Researcher: The target is an Amnibacterium protein containing an (S)-ureidoglycine aminohydrolase cupin domain, and the binder is a nanobody, numbered sequentially along its chain.

Target sequence, possibly a single domain: MAVWSASSVAIDLEPVGTAEGEQFAGATDLGDFGDGSFGVWTITEGVSTDVEADEVSVILAGRGSVEDLDTGAVVQLTAGTVLRLAAGVRTRWTITEPIRKVYVVR

Starting nanobody: EVQLVESGGGLVQPGGSLRLSCAASGFTFEWYYMSWVRQAPGKGLEWVSYINDDGDYTNYADSVKGRFTISRDNSKNTLYLQMNSLRAEDTASYYCARLQGHPFIVTVWGQGTLVTVSS

Predicted starting complex, target first:
């Protein structure tokens, strides 16, 4: 049995690398789960795009939105939001308060 | 089939230049950050550089700053690495790599192209 406090796991930040401004993100991988892994992720204010992996996650803190760039669907992010992200989806994340989330990814 | 195919490696003298190319196929190239990673003989992988999806942000390892330039042409699905002022310690296999996520993970590797810097 292992236990962590998701709100206090230390996470080292790296630049996301966008021309629009400085945004930083990081993750602490807490271990394997089946053929995937789980951990805690954070990202600071800014706008960035990504191509998603197969993921389930829960937002612990922060505010923003994520847009599916193929369909135009937009989901608001706040504490308690549960995300299901399909592998291969292109997304735009617009972050207005730094996000912290617990994820399981495969 | 998702593929990355590097070319342009070879033998060059110290102080010389080479331009590496990486042809991408089987995926939407302009959606992904891309990178160059190298491996010197008998050593581990060393990140060299990355470029964002639009090509308007680049970042470099300190060991190559000012000498190497990463670029991309999204209309040709091609990634480039211009290497100037080459040194013996730049001798390595150079791999084109597709990045996803933040922090980045490599989701596709090329086959590598060998660069040898020797007098």
């Amino acid at each position: 049995m292992a236990v962590w406090s998701a709100s206090s796991v230390a996470i080292d930040l790296e630049p996301v690398g966008t021309a629009e401004g400085e945004q930083f993100a990081g993750a602490t991988d807490l271990g394997d789960f089946g053929d995937g892994s789980f951990g805690v992720w954070t990202i600071t204010e800014g706008v960035s795009t990504d191509v998603e992996a197969d993921e389930v996650s829960v937002i612990l803190a922060g505010r923003g939105s994520v847009e599916d760039l193929d369909t135009g669907a937009v989901v608001q992010l706040t504490a308690g939001t549960v995300l299901r992200l399909a592998a291969g989806v292109r997304t735009r994340w617009t972050i207005t308060e730094p996000i912290r989330k617990v994820y399981v990814v495969r | 089939e998702v593929q990355l195919v590097e070319s342009g490696g070879g033998l060059v003298q110290p102080g010389g230049s080479l331009r590496l190319s990486c042809a991408a196929s089987g995926f939407t190239f302009e959606w992904y950050y891309m990178s160059w990673v190298r491996q010197a003989p008998g050593k581990g992988l060393e990140w060299v550089s990355y470029i964002n999806d639009d090509g308007d942000y680049t970042n470099y390892a300190d060991s190559v700053k000012g000498r190497f330039t990463i670029s991309r042409d999204n209309s040709k699905n091609t990634l480039y690495l211009q290497m100037n002022s080459l040194r013996a310690e730049d001798t390595a296999s150079y791999y084109c790599a597709r990045l996803q996520g933040h922090p980045f993970i490599v989701t596709v590797w090329g086959q590598g192209t060998l660069v040898t810097v020797s007098s």

What is the site like?

Modeller: It spans the target's E14–A19 loop and strands carrying W41, T49–E52 and R90, mixing hydrophobic, acidic and backbone groups. All structures and binding effects here are computed, not measured.

Researcher: Each variant is compared with the parent, the best design so far. What do W31→Y in CDR1 and Q100→Y in CDR3 do?

Modeller: Predicted affinity is far lower. The parent's W31 rests against target V51 and R90, and its Q100 hydrogen-bonds to the V51 backbone. The variant has no reliable placement, so neither substitution can be singled out.

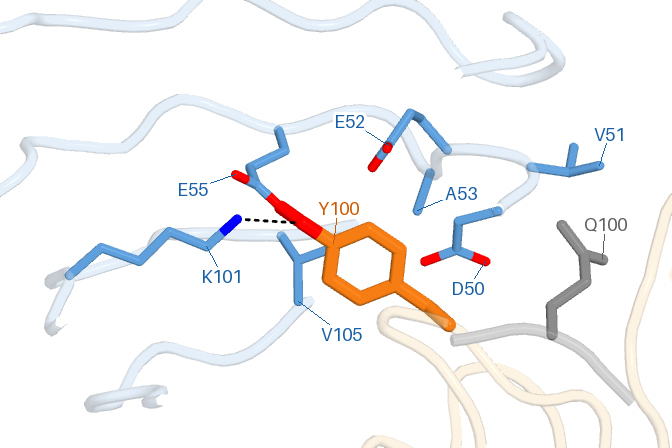
Q100→Y near target D50–A53, with the old side chain gray, the new one orange and target residues blue. These views use one predicted model apiece and draw its polar contacts as dashes; only those that persist from model to model count as bonds in the text.

Researcher: And Y57→L in CDR2 with G101→M in CDR3?

Modeller: The pair is computed to be favorable and becomes the parent. Y57 lies against target G17 and T18, whereas leucine reaches P15, V16 and T18. Methionine keeps glycine's backbone bond to target D50, adds one to W41, and contacts V16 and D50. Both nonpolar side chains plausibly help bury V16. Binder N59 also gains a hydrogen bond to target E14.

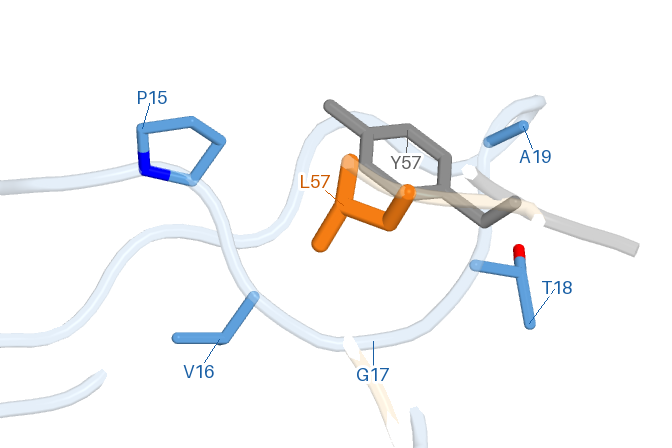
Y57→L beside target P15–A19.

Researcher: What about Y50→D and L57→Y, both in CDR2?

Modeller: The modelled interaction gets weaker. Y50 contacts target E14 and hydrogen-bonds to the P15 backbone; aspartate only grazes P15 and may be repelled by E14. Tyrosine at 57 trades target P15 for G17, and binder N52 and N59 lose hydrogen bonds to that loop.

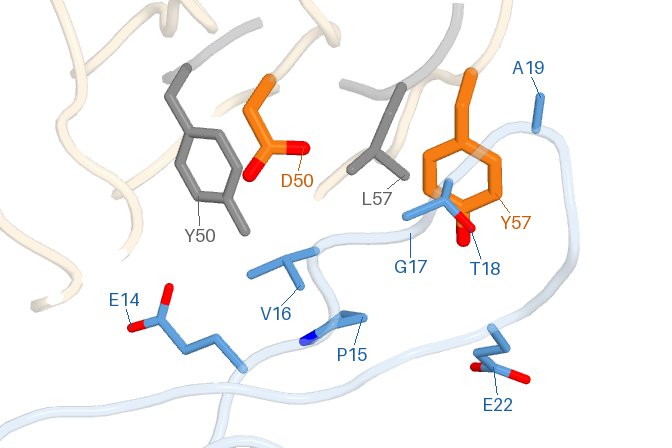
L57→Y and Y50→D along target E14–A19.

Researcher: How about D56→L in CDR2 with P103→Y in CDR3?

Modeller: They are predicted to boost binding, and both carry forward into the new parent. Leucine hardly reaches target A19, which D56 contacts, but removes a negative charge near target E20. Tyrosine keeps proline's contacts with target W41, Y103 and V105, adds A27, and hydrogen-bonds to E55 and K101. A ring tipped with a hydroxyl seems suited to this hydrophobic patch with charged neighbors, though either substitution could contribute.

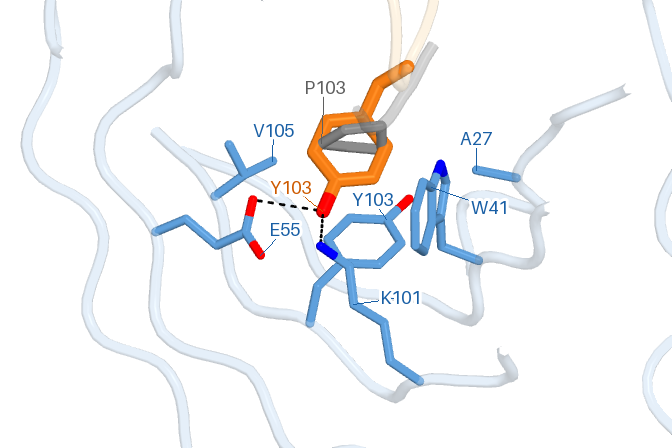
P103→Y among target A27, W41, E55, K101, Y103 and V105.

Researcher: What happens with Y33→K in CDR1 and F104→A in CDR3?

Modeller: The modelled interaction gets much weaker. The nanobody shifts, with lysine bonding to the target's T49 backbone in place of tyrosine's G17 partner. Alanine gives up phenylalanine's contact with target E14 and V16. Both rings may help hold the target loop.

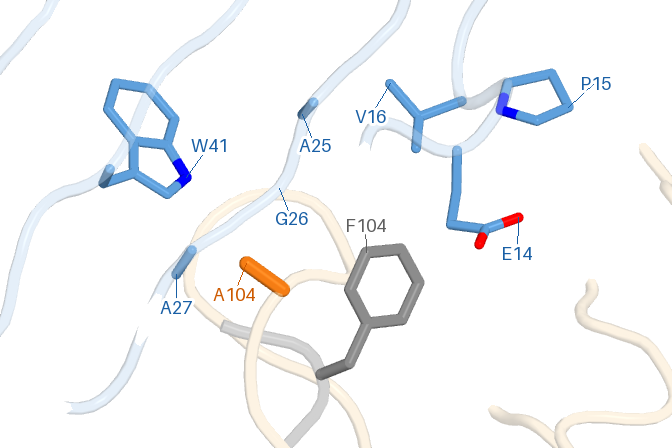
F104→A near target E14, V16, A27 and W41.

Researcher: Suppose the binder takes D53→N in CDR2 and Y103→F?

Modeller: That is computed to be strongly unfavorable. Asparagine loses aspartate's hydrogen bond to target T49. Phenylalanine retains much of the ring contact but, lacking a hydroxyl, cannot bond to target E55 or K101. These polar links probably matter, though their shares are unknown.

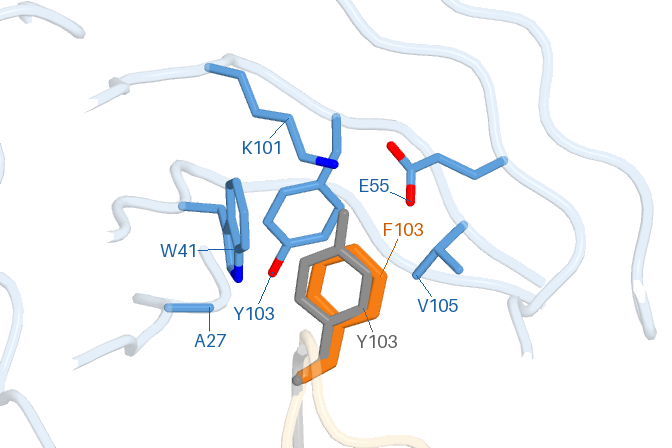
Y103→F near target W41, E55 and K101.

Researcher: And W31→D with H102→Y in CDR3?

Modeller: Predicted affinity falls steeply. In the parent, W31 covers target V51 and R90, while H102 sits against W41, D50 and W93 and hydrogen-bonds to E52. Aspartate offers little nonpolar surface and tyrosine needs more room than histidine, but the variant's placement is too uncertain to test either explanation.

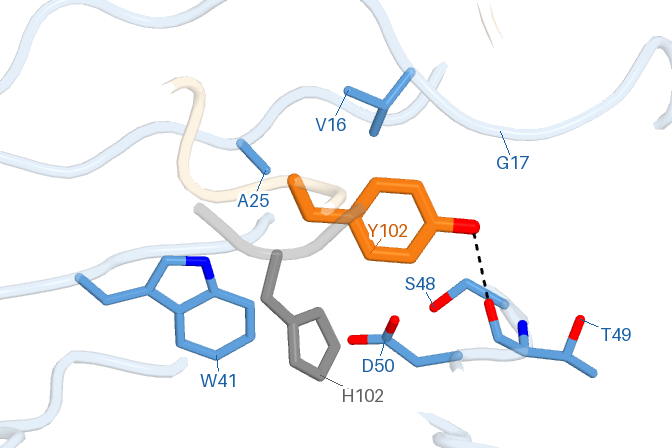
H102→Y near target W41 and S48–D50.

Researcher: What of D53→S and L56→F in CDR2?

Modeller: They are predicted to diminish binding greatly. Phenylalanine meets target A19 more fully than leucine does, but serine drops the bond to target T49 and finds no stable partner. The extra nonpolar contact apparently cannot compensate.

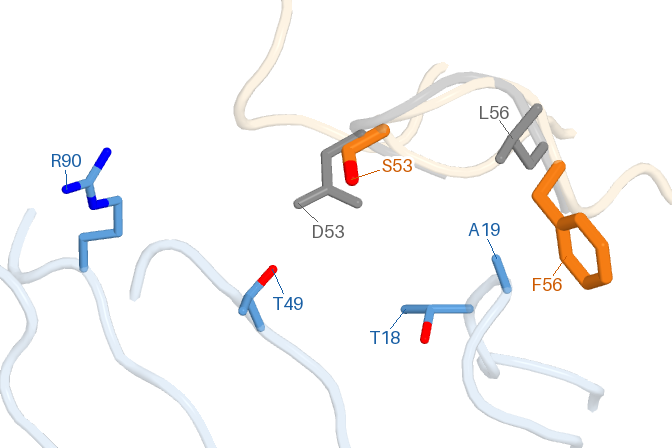
L56→F and D53→S near target A19, T49 and R90.

Researcher: How do N52→Y in CDR2 and M101→H fare?

Modeller: The modelled interaction is far weaker. Tyrosine keeps asparagine's bond to the target's G17 backbone and adds V16 and T18; histidine leaves V16 and bonds to T49 and D50. Meanwhile binder Y50 and D53 lose their hydrogen bonds and L57 loses target V16. The new rings may displace better interactions than they create.

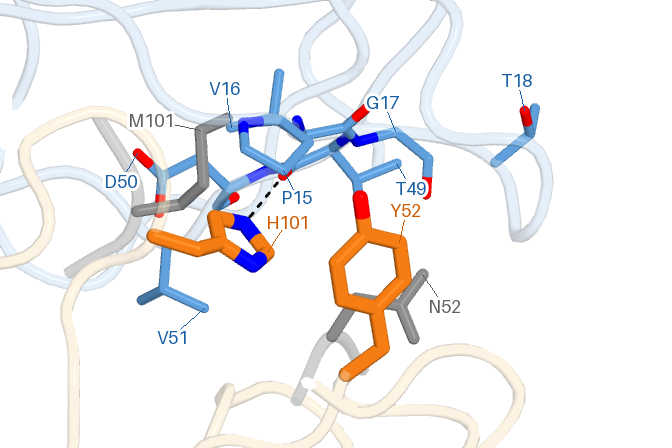
M101→H and N52→Y near target V16–T18, T49 and D50.

Researcher: What about Y33→Q with D53→E?

Modeller: Predicted affinity is much lower. The parent's hydrogen bonds to target G17 and T49 both go, and each new side chain merely brushes T49. Glutamate preserves the charge, so aspartate's shorter reach may matter, although Y33 changes too.

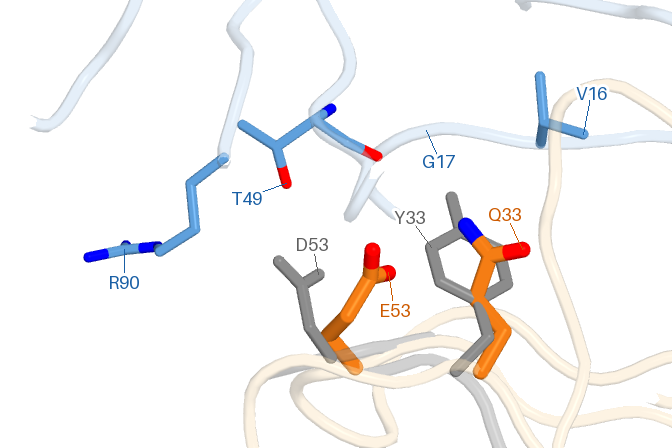
Y33→Q and D53→E near target G17, T49 and R90.

Researcher: And L57→M with Q100→E?

Modeller: This variant is computed to be highly unfavorable. Methionine keeps leucine's contacts with target P15 and V16 and adds T18. Glutamate, however, replaces glutamine's hydrogen bond to target D50 with a negative charge beside D50 and E52. Repulsion is the likelier cause.

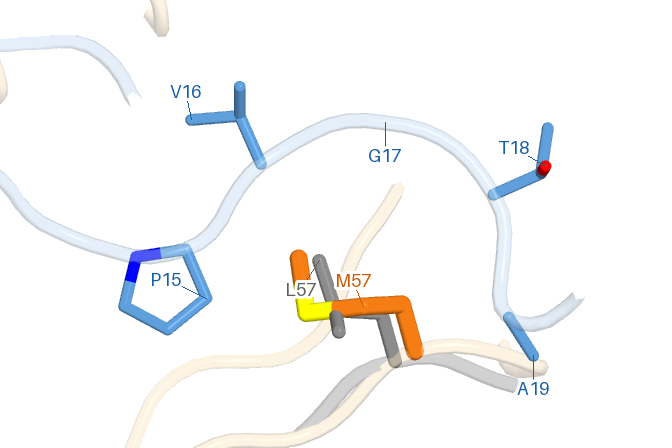
L57→M beside target P15–A19.

Researcher: What follows from Y33→A and F104→W?

Modeller: The modelled interaction weakens sharply. Alanine cannot make tyrosine's bond to the target's G17 backbone, and tryptophan keeps E14 but loses V16. Binder N52 and N59 lose their hydrogen bonds too, suggesting a looser hold on the whole loop.

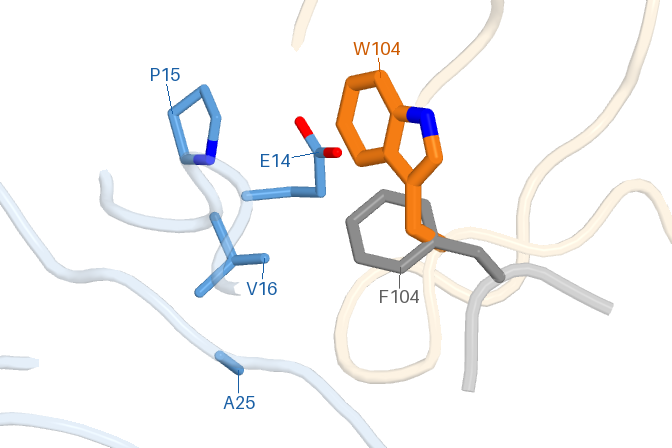
F104→W near target E14–V16 and A25.

Researcher: How about L57→I and N59→S in CDR2?

Modeller: Predicted affinity is lower. Isoleucine retains target P15 and V16 and adds A19. Serine still touches P15 but lacks asparagine's hydrogen bond to target E14, perhaps because it is too short. Binder H102 also loses its bond to target E52.

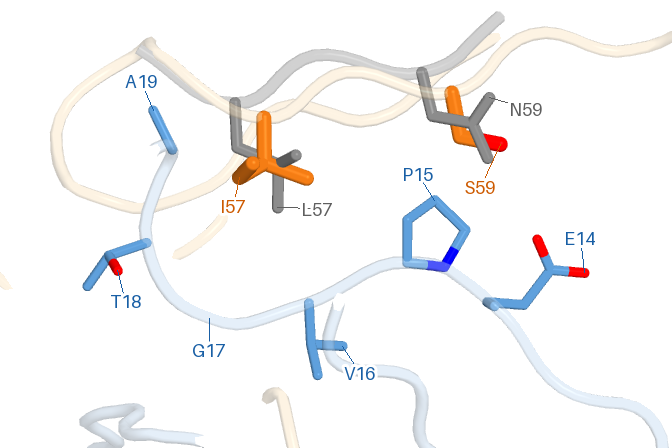
L57→I and N59→S along target E14–A19.

Researcher: And W31→Y with the binder's Y103→G?

Modeller: The pair is predicted to diminish binding severely. Glycine removes the side chain spanning target W41, E55 and K101, and tyrosine offers a smaller ring to V51 and R90. No dependable arrangement emerges, so the new contacts are unknown.

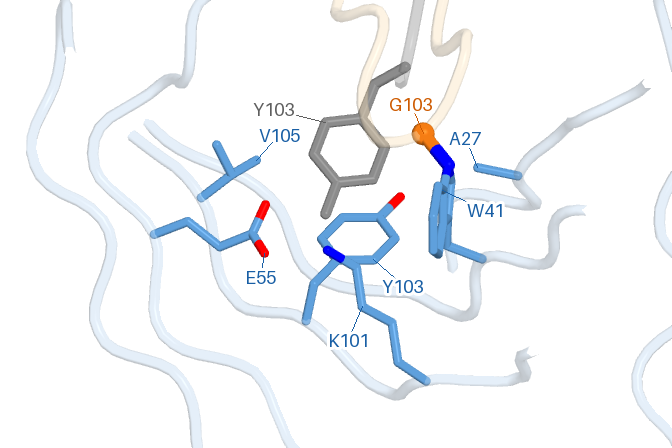
Y103→G near target A27, W41, E55 and K101.

Researcher: What about Q100→Y with M101→G?

Modeller: Predicted affinity is about unchanged, and the parent stays. Tyrosine exchanges glutamine's bond to target D50 for bonds to E52 and E55. Glycine keeps the backbone bond to D50 but loses methionine's contact with V16. Gains and losses may cancel. Tyrosine is tolerated at 100 here, which casts suspicion on W31→Y in the first variant, although that parent differs.

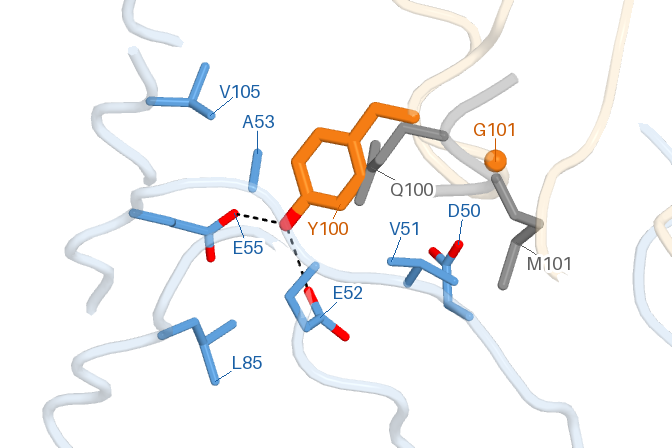
Q100→Y and M101→G near target D50–A53 and E55.

Researcher: What do Y50→R and L57→F give?

Modeller: A much weaker modelled interaction. Arginine keeps the bond to the target's P15 backbone and forms a salt bridge with E14, while phenylalanine extends leucine's contacts to T18 and A19. Binder N59 and H102 lose bonds to target E14 and E52, but the contacts do not fully explain so large a drop.

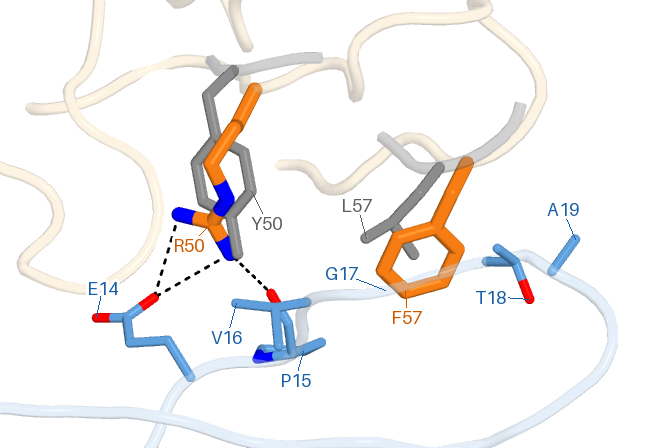
L57→F and Y50→R along target E14–A19.

Researcher: And the binder's Y103→V with F104→L?

Modeller: They are computed to be very unfavorable. Valine touches target A27 and Y103 but loses W41, V105 and the bonds to E55 and K101. Leucine keeps target E14 and loses V16. These smaller side chains probably leave the surface poorly filled.

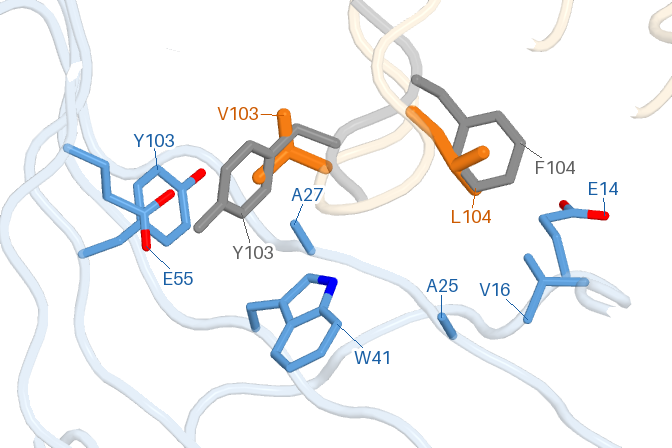
Y103→V and F104→L near target E14, V16, W41 and E55.

Researcher: What about H102→F and I105→L in CDR3?

Modeller: Predicted affinity drops. Phenylalanine preserves histidine's backbone bonds and its contacts with target W41, D50 and W93, but has no ring nitrogen to bond to E52. Isoleucine only skims target V105 and leucine has no lasting contact, so the lost hydrogen bond seems the likelier cause.

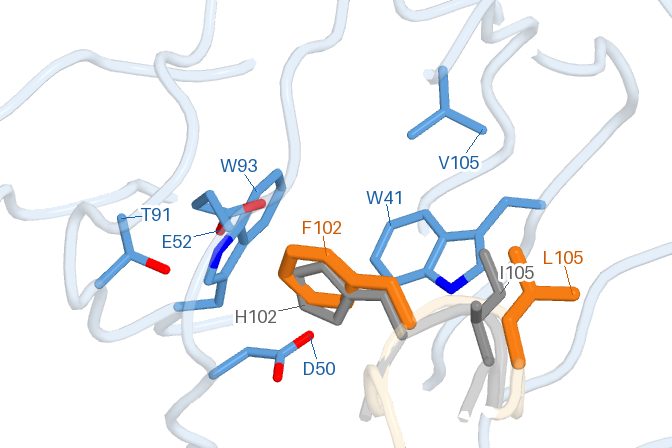
H102→F and I105→L near target W41, E52, W93 and V105.

Researcher: And Y33→D with L57→I?

Modeller: The modelled interaction gets far weaker. The parent's Y33 bonds to the target's G17 backbone and its L57 meets P15 and V16, but the variant cannot be placed with confidence. Isoleucine keeps those contacts in the earlier L57→I variant, pointing tentatively to the aspartate.

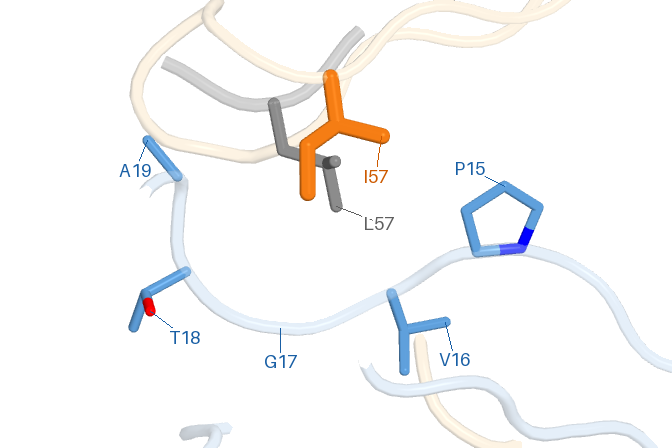
L57→I beside target P15–A19.

Researcher: Which design comes out best overall?

Modeller: The one carrying Y57→L, G101→M, D56→L and P103→Y. Its predicted affinity is far higher than the starting nanobody's, and its modelled interface is confident.

Final sequence: EVQLVESGGGLVQPGGSLRLSCAASGFTFEWYYMSWVRQAPGKGLEWVSYINDDGLLTNYADSVKGRFTISRDNSKNTLYLQMNSLRAEDTASYYCARLQMHYFIVTVWGQGTLVTVSS

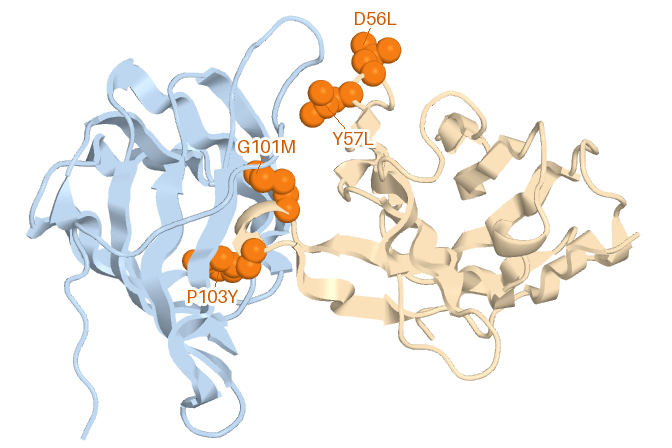
The final complex, with the target pale blue, the binder pale orange and side chains that differ from the start as orange spheres.

Researcher: So what does this target want from a binder?

Modeller: The predictions favor nonpolar contact backed by well-placed hydrogen bonds, though paired substitutions leave individual contributions uncertain. In CDR3, they favor tyrosine at 103, against target W41 and bonded to E55 and K101, histidine at 102 for target E52, and an uncharged hydrogen-bonding residue at 100.

Around the target's E14–G17, they favor binder L57, M101 and F104 for nonpolar cover, with Y33, Y50, N52 and N59 supplying hydrogen bonds. Binder W31 suits target V51 and R90, and D53 suits T49.

They argue against acids at 50, 56 and 100, near the target's own, against shrinking the rings at 31, 33, 103 and 104, and against adding bulk or contacts at the expense of existing hydrogen bonds.